The starting design is a 73-residue minibinder against the peptidyl-lysine N-acetyltransferase YiaC from Methanimicrococcus. All structures and binding effects here are computed, not measured.

Target sequence: MRNILPIMIEKANPDEMNEIAELWLKTNLTGQIFIPETYWKNRLKDVKKMLPDSDIYVFKENSKIYGFIGIVENRYVAGLFTDQKSQGKGIGKQLVEFCQKKYDYLELDVYVKNTRAVNFYLKNGFVVDSEKTDDETGEPEYRMRWKK

Starting binder: SEEEQLELRLLEEEFVEFLANGGDPEDIAREVRDRYGSDNVEYDDFENDDGDRVLSVFIKVGDDDYAFIFTIN

The predicted pose of the binder on its target:
């Protein structure tokens, strides 16, 4: 029989910001192992402060948030985060495609060592513009961009 | 707005039941266009690399944007 897997993408509500910040922390602690855990924990307060000023779009299945993408100044992808248990549903691709329908230009910074993320953005029409070292972590980053 | 989100969630539930009962996806596209205006809706109906049918409905409502995405397998 036919299975229907529904997804809604929408702007985050103000009362969801704590849940979003916790997903941000959990995802970075498990996905960015080359960066010390204290770096992410120490930034949580700053992230919570920034979230209300960002355009945050959430991926929901059965009213539960399984991922989100944050856009700053209508052009910068500040983060893209997905729940590990939702792997195989293409959450990241769908969040990026949603933003690509909404915005005419997107840019981001991604650590060179995060090859999965680099390859993900390349497959989704982003190109590498430049490379610089992140002063806080000492790790090289690519600046990547996409234009409609 | 929260009111828009509730309306769209109710539509999502309706569309899931409709599709599960063998409904024609073009009827979903027509309904969304009628409700929100054709200029505010982007509808795509395609097959992904796994062979599943995917219906993607992007909707502008004022300054807010929403998407329904239904994977049918």
């Amino acid at each position: 029989m036919r299975n229907i897997l529904p997804i809604m993408i929408e702007k985050a509500n103000p009362d969801e910001m704590n849940e979003i910040a916790e997903l941000w922390l959990k995802t970075n602690l498990t996905g960015q192992i080359f960066i010390p855990e204290t770096y992410w924990k120490n930034r949580l307060k700053d992230v919570k402060k920034m979230l209300p000023d960002s355009d945050i779009y959430v991926f929901k299945e059965n009213s539960k948030i399984y991922g989100f993408i944050g856009i700053v100044e209508n052009r910068y992808v500040a983060g893209l985060f997905t729940d590990q248990k939702s792997q195989g549903k293409g959450i990241g691709k769908q969040l990026v495609e949603f933003c690509q329908k909404k915005y005419d230009y997107l840019e981001l910074d991604v650590y060179v060592k995060n090859t999965r993320a680099v390859n993900f953005y390349l497959k989704n029409g982003f190109v590498v513009d430049s490379e610089k070292t992140d002063d806080e972590t000492g790790e090289p980053e690519y600046r990547m961009r996409w234009k409609k | 707005s929260e009111e828009e989100q509730l309306e769209l969630r109710l539509l999502e539930e309706e569309f899931v039941e409709f599709l599960a009962n063998g409904g024609d996806p073009e009827d979903i596209a027509r309904e969304v266009r009628d409700r929100y205006g054709s200029d505010n809706v982007e509808y795509d109906d395609f097959e992904n690399d796994d062979g599943d049918r995917v219906l993607s409905v992007f909707i502008k409502v004022g300054d807010d944007d929403y998407a329904f995405i239904f994977t049918i397998n």

The binder's third strand pairs with the target's N-terminal strand: binder Ala67, Ile69, Thr71 and Asn73 form backbone hydrogen bonds with target Ile9, Ile7, Leu5 and Asn3, respectively. The binder's first helix lies over target Ile4, Pro6, Met8 and Glu10, while its sheet meets a target helix carrying Gln94, Phe98, Lys101 and Lys102. This design is the first reference, meaning the best design so far, on which each variant is built.

## Variant 1

Swap in p.Ile69Gln and the predicted binding ends up weaker. On the third strand, Ile69 rests against target Ile7, Ile9 and Gln94. Glutamine keeps the backbone pairing and hydrogen-bonds to Gln94, but loses Ile9. A polar amide probably suits this largely hydrophobic patch less well, and Ile69 stays.

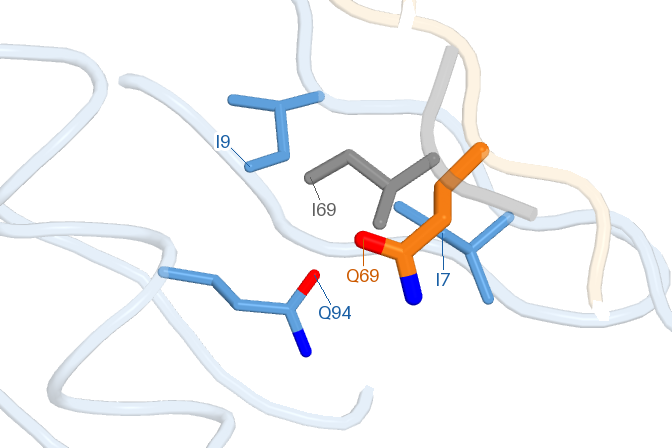
p.Ile69Gln beside target Ile7, Ile9 and Gln94, with the old side chain gray, the new one orange and target residues blue. These views use one predicted model apiece and draw its polar contacts as dashes; the description keeps to bonds found in a majority of the models.

## Variant 2

Modelling p.Gln5Asn + p.Tyr66His + p.Phe70Tyr + p.Asn73Asp suggests poorer binding. In the helix, the shorter Asn5 gives up glutamine's contacts with target Glu10, Lys11 and Asn13. At the C-terminus, Asp73 loses the backbone bond to target Asn3, while the rings at 66 and 70 keep their partners. Either loss could matter, and the set is dropped.

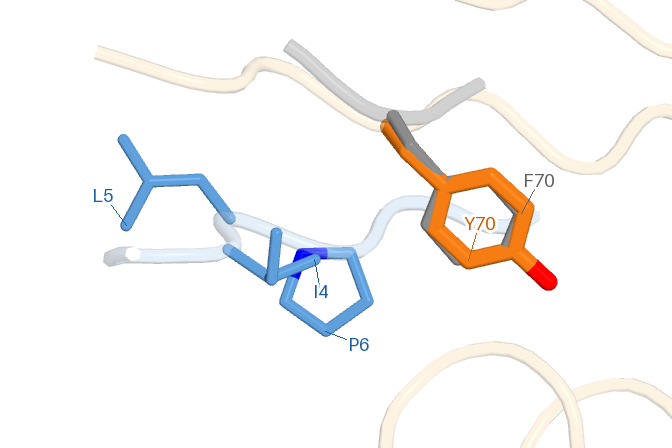
p.Phe70Tyr with target Ile4, Leu5 and Pro6.

## Variant 3

Placed in the reference, p.Asp65Ser shifts predicted binding favorably. This third-strand residue still touches target Phe98 and Lys102, but a hydrogen bond replaces its salt bridge to the lysine. The backbone of binder Asp63 also gains a bond to Lys102, so the smaller serine may let the neighboring loop settle closer. Binder Ala20 picks up target Met1, while binder Arg9 and Glu12 leave target Met8. Ser65 is carried forward.

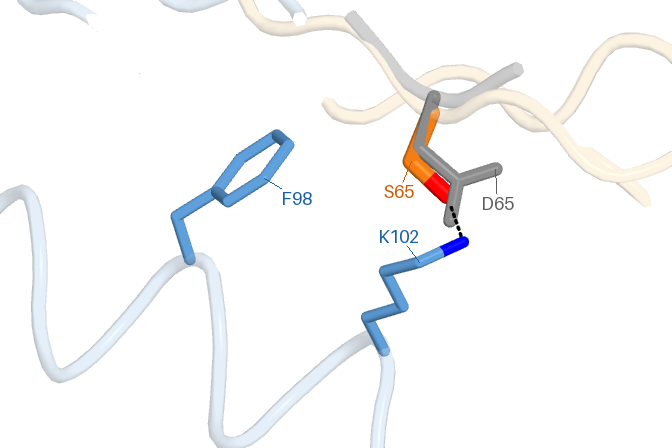
p.Asp65Ser with target Phe98 and Lys102.

## Variant 4

The binder bearing p.Asp63Glu is predicted to stick about as well as the reference. This loop residue bonds to target Lys102 through its backbone in both forms, which may explain why a longer side chain matters little. Asp63 stays.

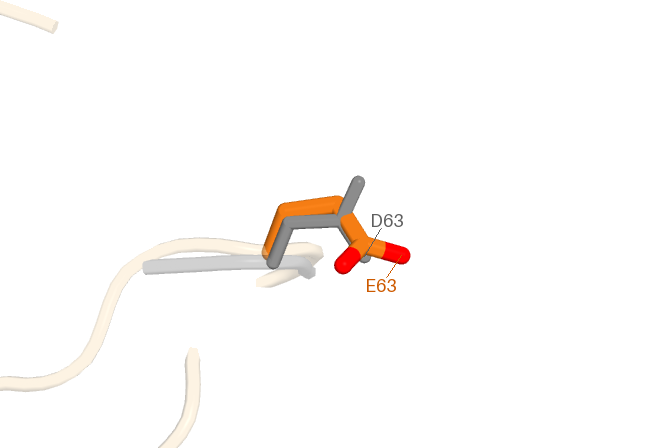
p.Asp63Glu, with no target residue near enough to draw.

## Variant 5

Within the binder's helix, p.Arg9Lys leaves computed affinity essentially unaltered. Arginine forms a salt bridge with target Glu10 but sits near the like-charged target Lys60. Lysine does neither, only grazing target Met8 and Ser63. The lost attraction and relieved repulsion may cancel. The reference is unchanged.

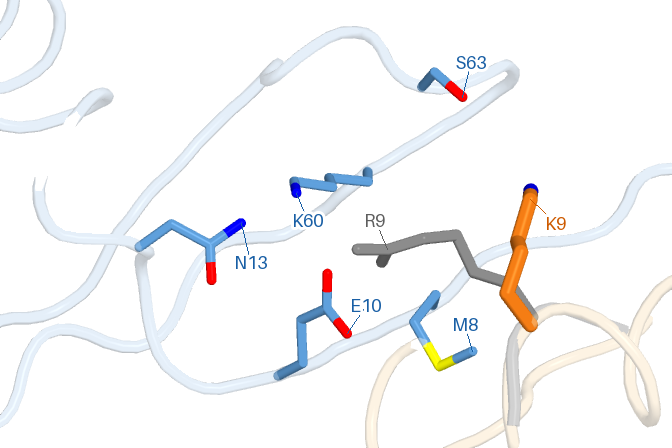
p.Arg9Lys with target Met8, Glu10, Lys60 and Ser63.

## Variant 6

Swap in p.Ala67Tyr and the model gives a weaker binder. Tyrosine keeps alanine's backbone bond to target Ile9 and contact with Phe98, and extends to Lys101. Meanwhile, the binder's helix loses contacts at Leu8 and Ala20. The large ring may disturb how the binder seats, and it is not kept.

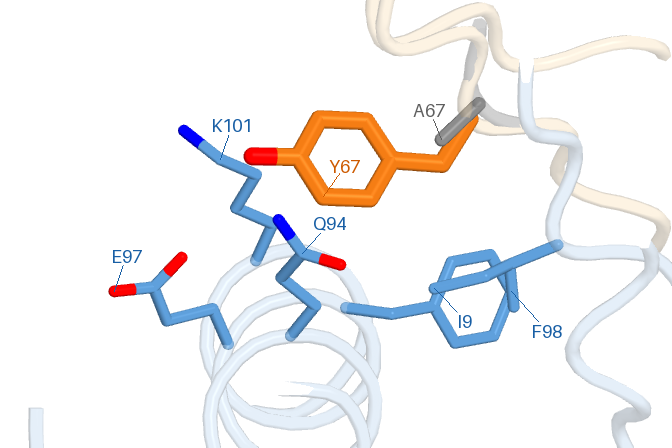
p.Ala67Tyr with target Ile9, Phe98 and Lys101.

## Variant 7

Evaluating p.Asn73Gln predicts better binding. The terminal residue retains its hydrogen bonds to target Asn3 and now also leans on target Leu5. The extra methylene plausibly adds nonpolar contact while preserving the amide's role. Gln73 joins the reference.

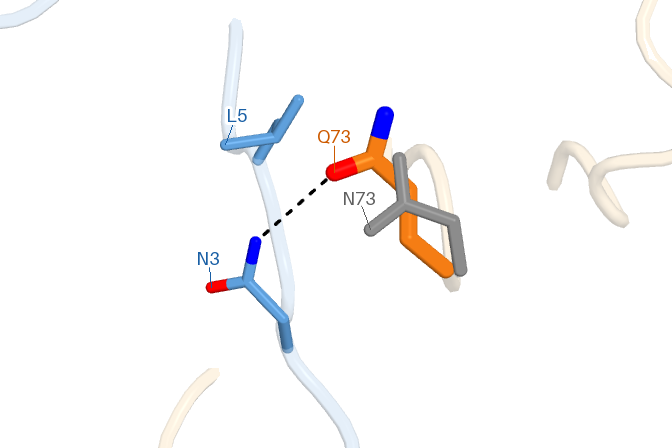
p.Asn73Gln with target Asn3 and Leu5.

## Variant 8

Introduced into the reference, p.Asn21Lys leaves predicted binding about where it was. Asn21, on the helix, only brushes target Met1, and lysine finds no lasting partner. There seems little to gain or lose here, and Asn21 stays.

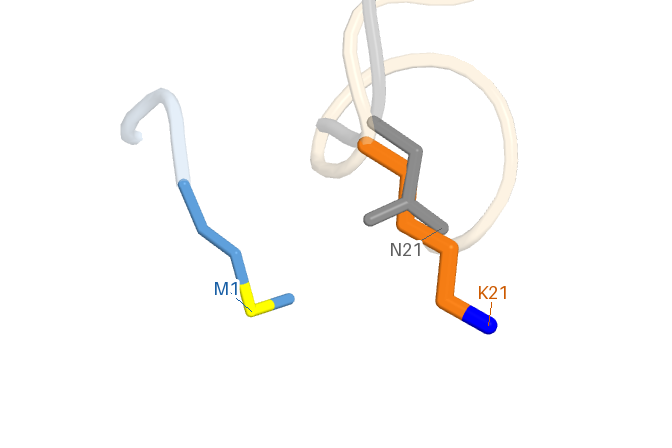
p.Asn21Lys with target Met1.

## Variant 9

The binder bearing p.Arg9Leu + p.Glu12Leu + p.Phe58Met + p.Ile69Arg is expected to hold the target less well than the reference. Leu9 gives up the salt bridge to target Glu10, while Leu12 adds contact with target Met8. On the second strand, Met58 loses phenylalanine's contact with target Lys102. Arg69 trades target Ile9 for a salt bridge to target Glu97. The effects cannot be separated here, and none of the mutations is kept.

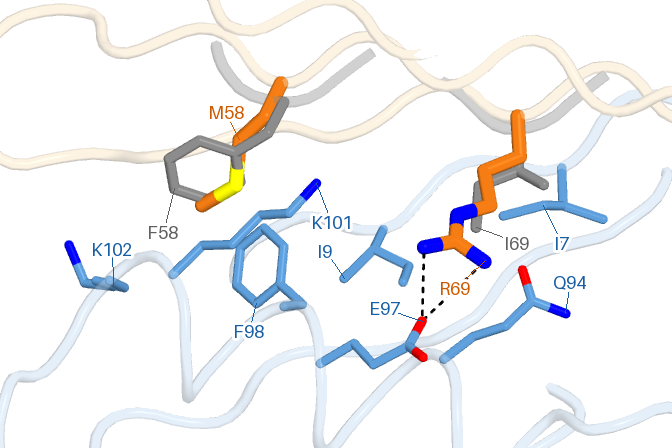
p.Phe58Met + p.Ile69Arg with target Ile7, Ile9, Glu97, Phe98 and Lys102.

## Variant 10

Within the helix, p.Glu12Gln makes no appreciable difference to predicted affinity. Glutamine stays on target Pro6, adds Met8 and hydrogen-bonds to the Ile7 backbone. Binder Gln5 and Ala20 each lose a hydrogen bond, perhaps offsetting those gains. The reference stands.

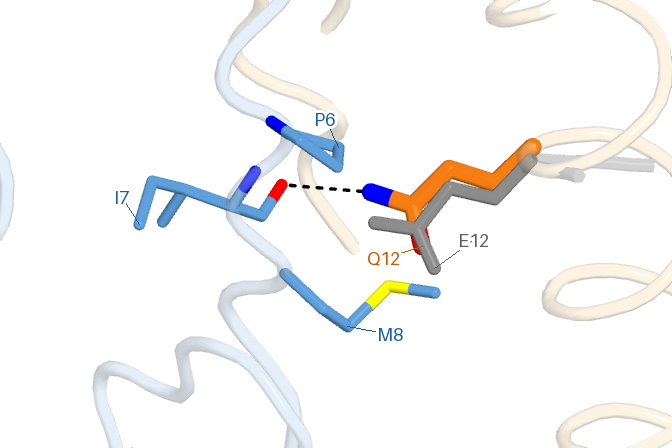
p.Glu12Gln with target Pro6, Ile7 and Met8.

## Variant 11

Swap in p.Leu8Phe + p.Arg9Ile + p.Asp44Glu + p.Phe68Leu and predicted binding ends up far weaker. In the reference, binder Leu8 and Phe68 touch target Met8, while binder Arg9 and Asp44 form salt bridges with target Glu10 and Lys101. The variant cannot be placed reliably on the target, so there are no trustworthy new contacts to explain the drop. It is discarded.

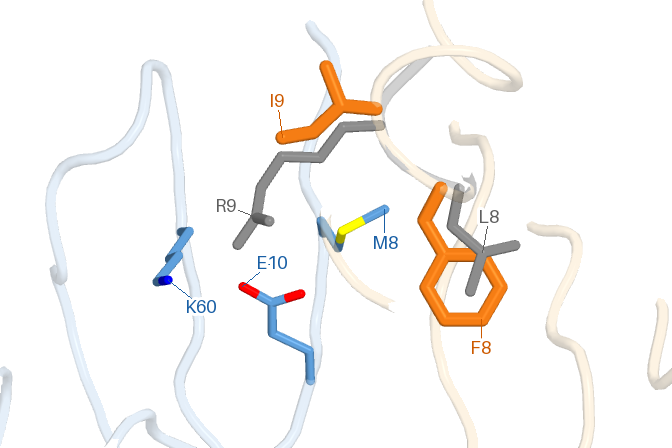
p.Leu8Phe + p.Arg9Ile overlaid on the reference's pose, with target Met8, Glu10 and Lys60.

## Variant 12

Modelling p.Asn21Thr suggests roughly unchanged binding. Threonine, like asparagine, merely skims target Met1, consistent with a position at the rim of the interface. Asn21 stays.

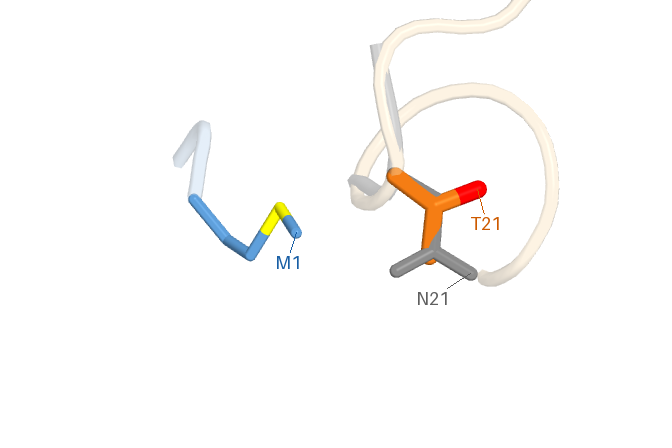
p.Asn21Thr with target Met1.

## Variant 13

Placed in the reference, p.Glu12Met + p.Leu19Ile + p.Ala20Phe + p.Tyr66Trp shifts computed binding unfavorably. Met12 keeps target Pro6, Phe20 reaches target Ile4, and Trp66 adds target Met8. However, binder positions 19, 20 and 23 all lose backbone hydrogen bonds to target Arg2. Added hydrophobic bulk may not repay disturbing the end of the helix, though no single cause is isolated. The set is dropped.

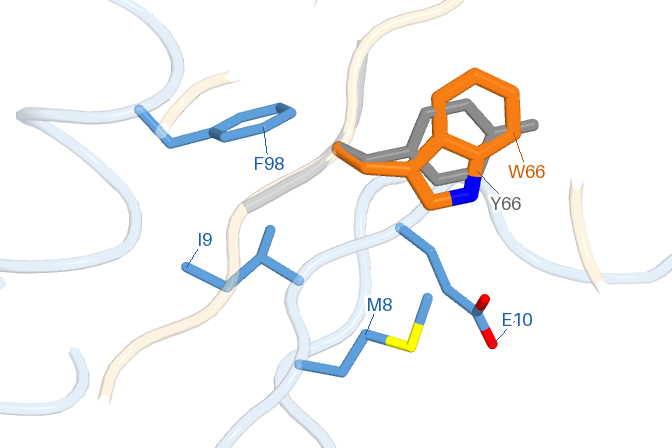
p.Tyr66Trp with target Met8, Ile9, Glu10 and Phe98.

## Variant 14

The binder bearing p.Ile69Arg alone is predicted to stick worse than the reference. Arginine gains a hydrogen bond to target Gln94 and a salt bridge to Glu97, yet loses contact with Ile9. As with glutamine, new polar bonds apparently fail to replace a compact hydrophobic side chain. Ile69 stays.

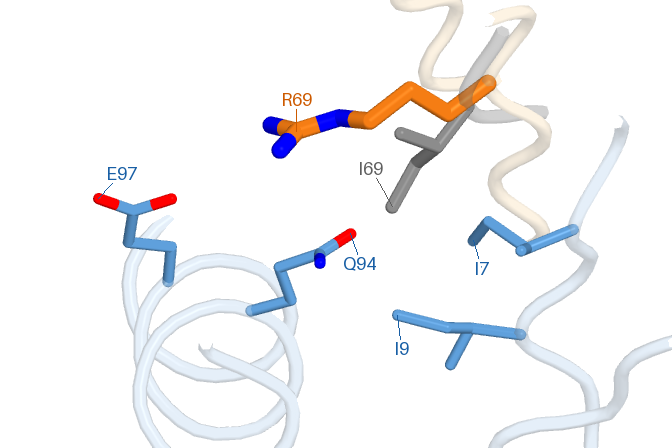
p.Ile69Arg with target Ile7, Ile9, Gln94 and Glu97.

## Variant 15

Within the binder, p.Arg9Tyr + p.Glu12Gln + p.Ala67Leu + p.Phe68Met increases predicted affinity. Tyr9 lies against target Met8 and Glu10, replacing the salt bridge with a hydrogen bond and removing the positive charge near target Lys60. Gln12 again reaches target Met8 and the Ile7 backbone. Leu67 keeps target Ile9 and Phe98, and Met68 keeps target Met8.

Leucine may fit position 67 more easily than tyrosine does, but no mutation earns individual credit, and Gln12 alone is neutral. Binder Ile69 loses target Ile9 here, so that particular contact appears dispensable in this setting. All four mutations enter the reference.

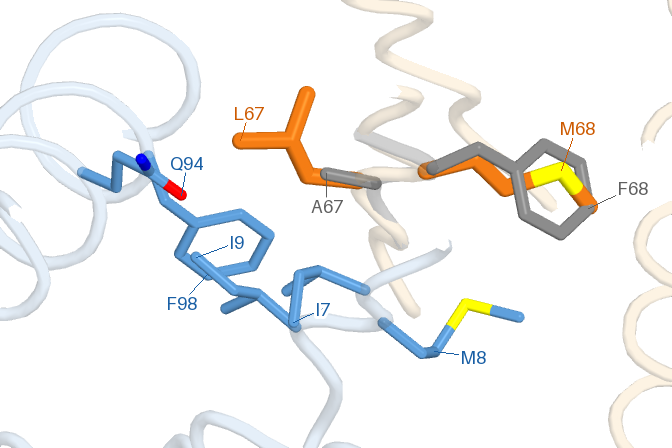
p.Ala67Leu + p.Phe68Met with target Met8, Ile9 and Phe98.

## Variant 16

Swap in p.Asp44Ser and the design is predicted to bind much like the reference. Serine gives up this first-strand position's salt bridge to target Lys101. Binder Glu42 also pairs with that lysine in the reference, which may make Asp44 redundant. The mutation is not adopted.

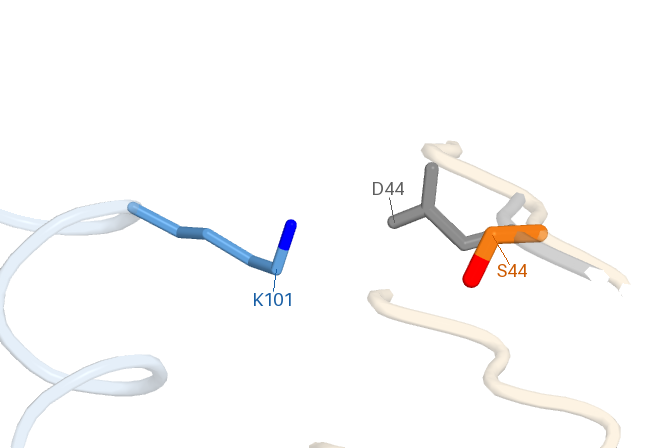
p.Asp44Ser with target Lys101.

## Variant 17

Evaluating p.Asn21Lys + p.Asp64Tyr + p.Tyr66Phe + p.Met68Phe predicts far poorer binding. Phe66 keeps target Glu10 but loses tyrosine's contact with Met8, and binder Gln5 no longer rests against Glu10. Binder positions 21 and 64 remain marginal, and Phe68 still touches target Met8. These modest changes do not explain so large a drop. The reference stands.

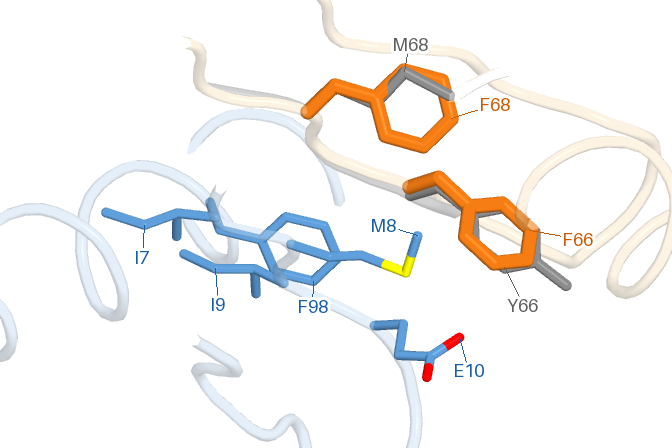
p.Tyr66Phe + p.Met68Phe with target Met8, Glu10 and Phe98.

## The final design and what the target favors

The best design is variant 15, predicted to bind far better than the start, with a confidently modelled interface. It carries p.Arg9Tyr + p.Glu12Gln + p.Asp65Ser + p.Ala67Leu + p.Phe68Met + p.Asn73Gln.

Final binder: SEEEQLELYLLQEEFVEFLANGGDPEDIAREVRDRYGSDNVEYDDFENDDGDRVLSVFIKVGDDSYLMIFTIQ

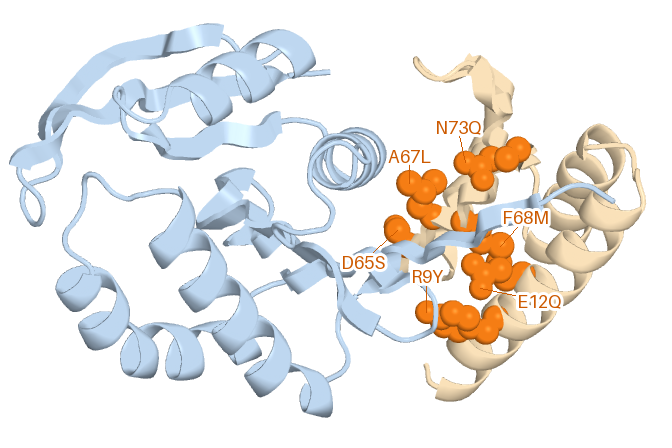
The whole final complex, with the target pale blue, the binder pale orange and side chains that differ from the start as orange spheres.

The predictions favor a binder that pairs with the target's N-terminal strand through positions 67, 69, 71 and 73. Single mutations support hydrophobic isoleucine at 69, small polar serine at 65 beside target Lys102, and glutamine at 73 to reach target Leu5. Tyr9, Gln12, Leu67 and Met68 are favored as a group, placing uncharged side chains along the target from Pro6 to Glu10. Binder Gln5, Phe58 and Tyr66 also carry contacts and seem worth keeping, although they are only ever replaced alongside other mutations.

Binder positions 21, 44 and 63 tolerate the single replacements tried. The predictions argue against glutamine or arginine at 69, tyrosine at 67 and, less certainly, extra bulk at the helix end near target Arg2. They do not reliably reward an added salt bridge or hydrogen bond, particularly when it costs hydrophobic packing along the paired strand.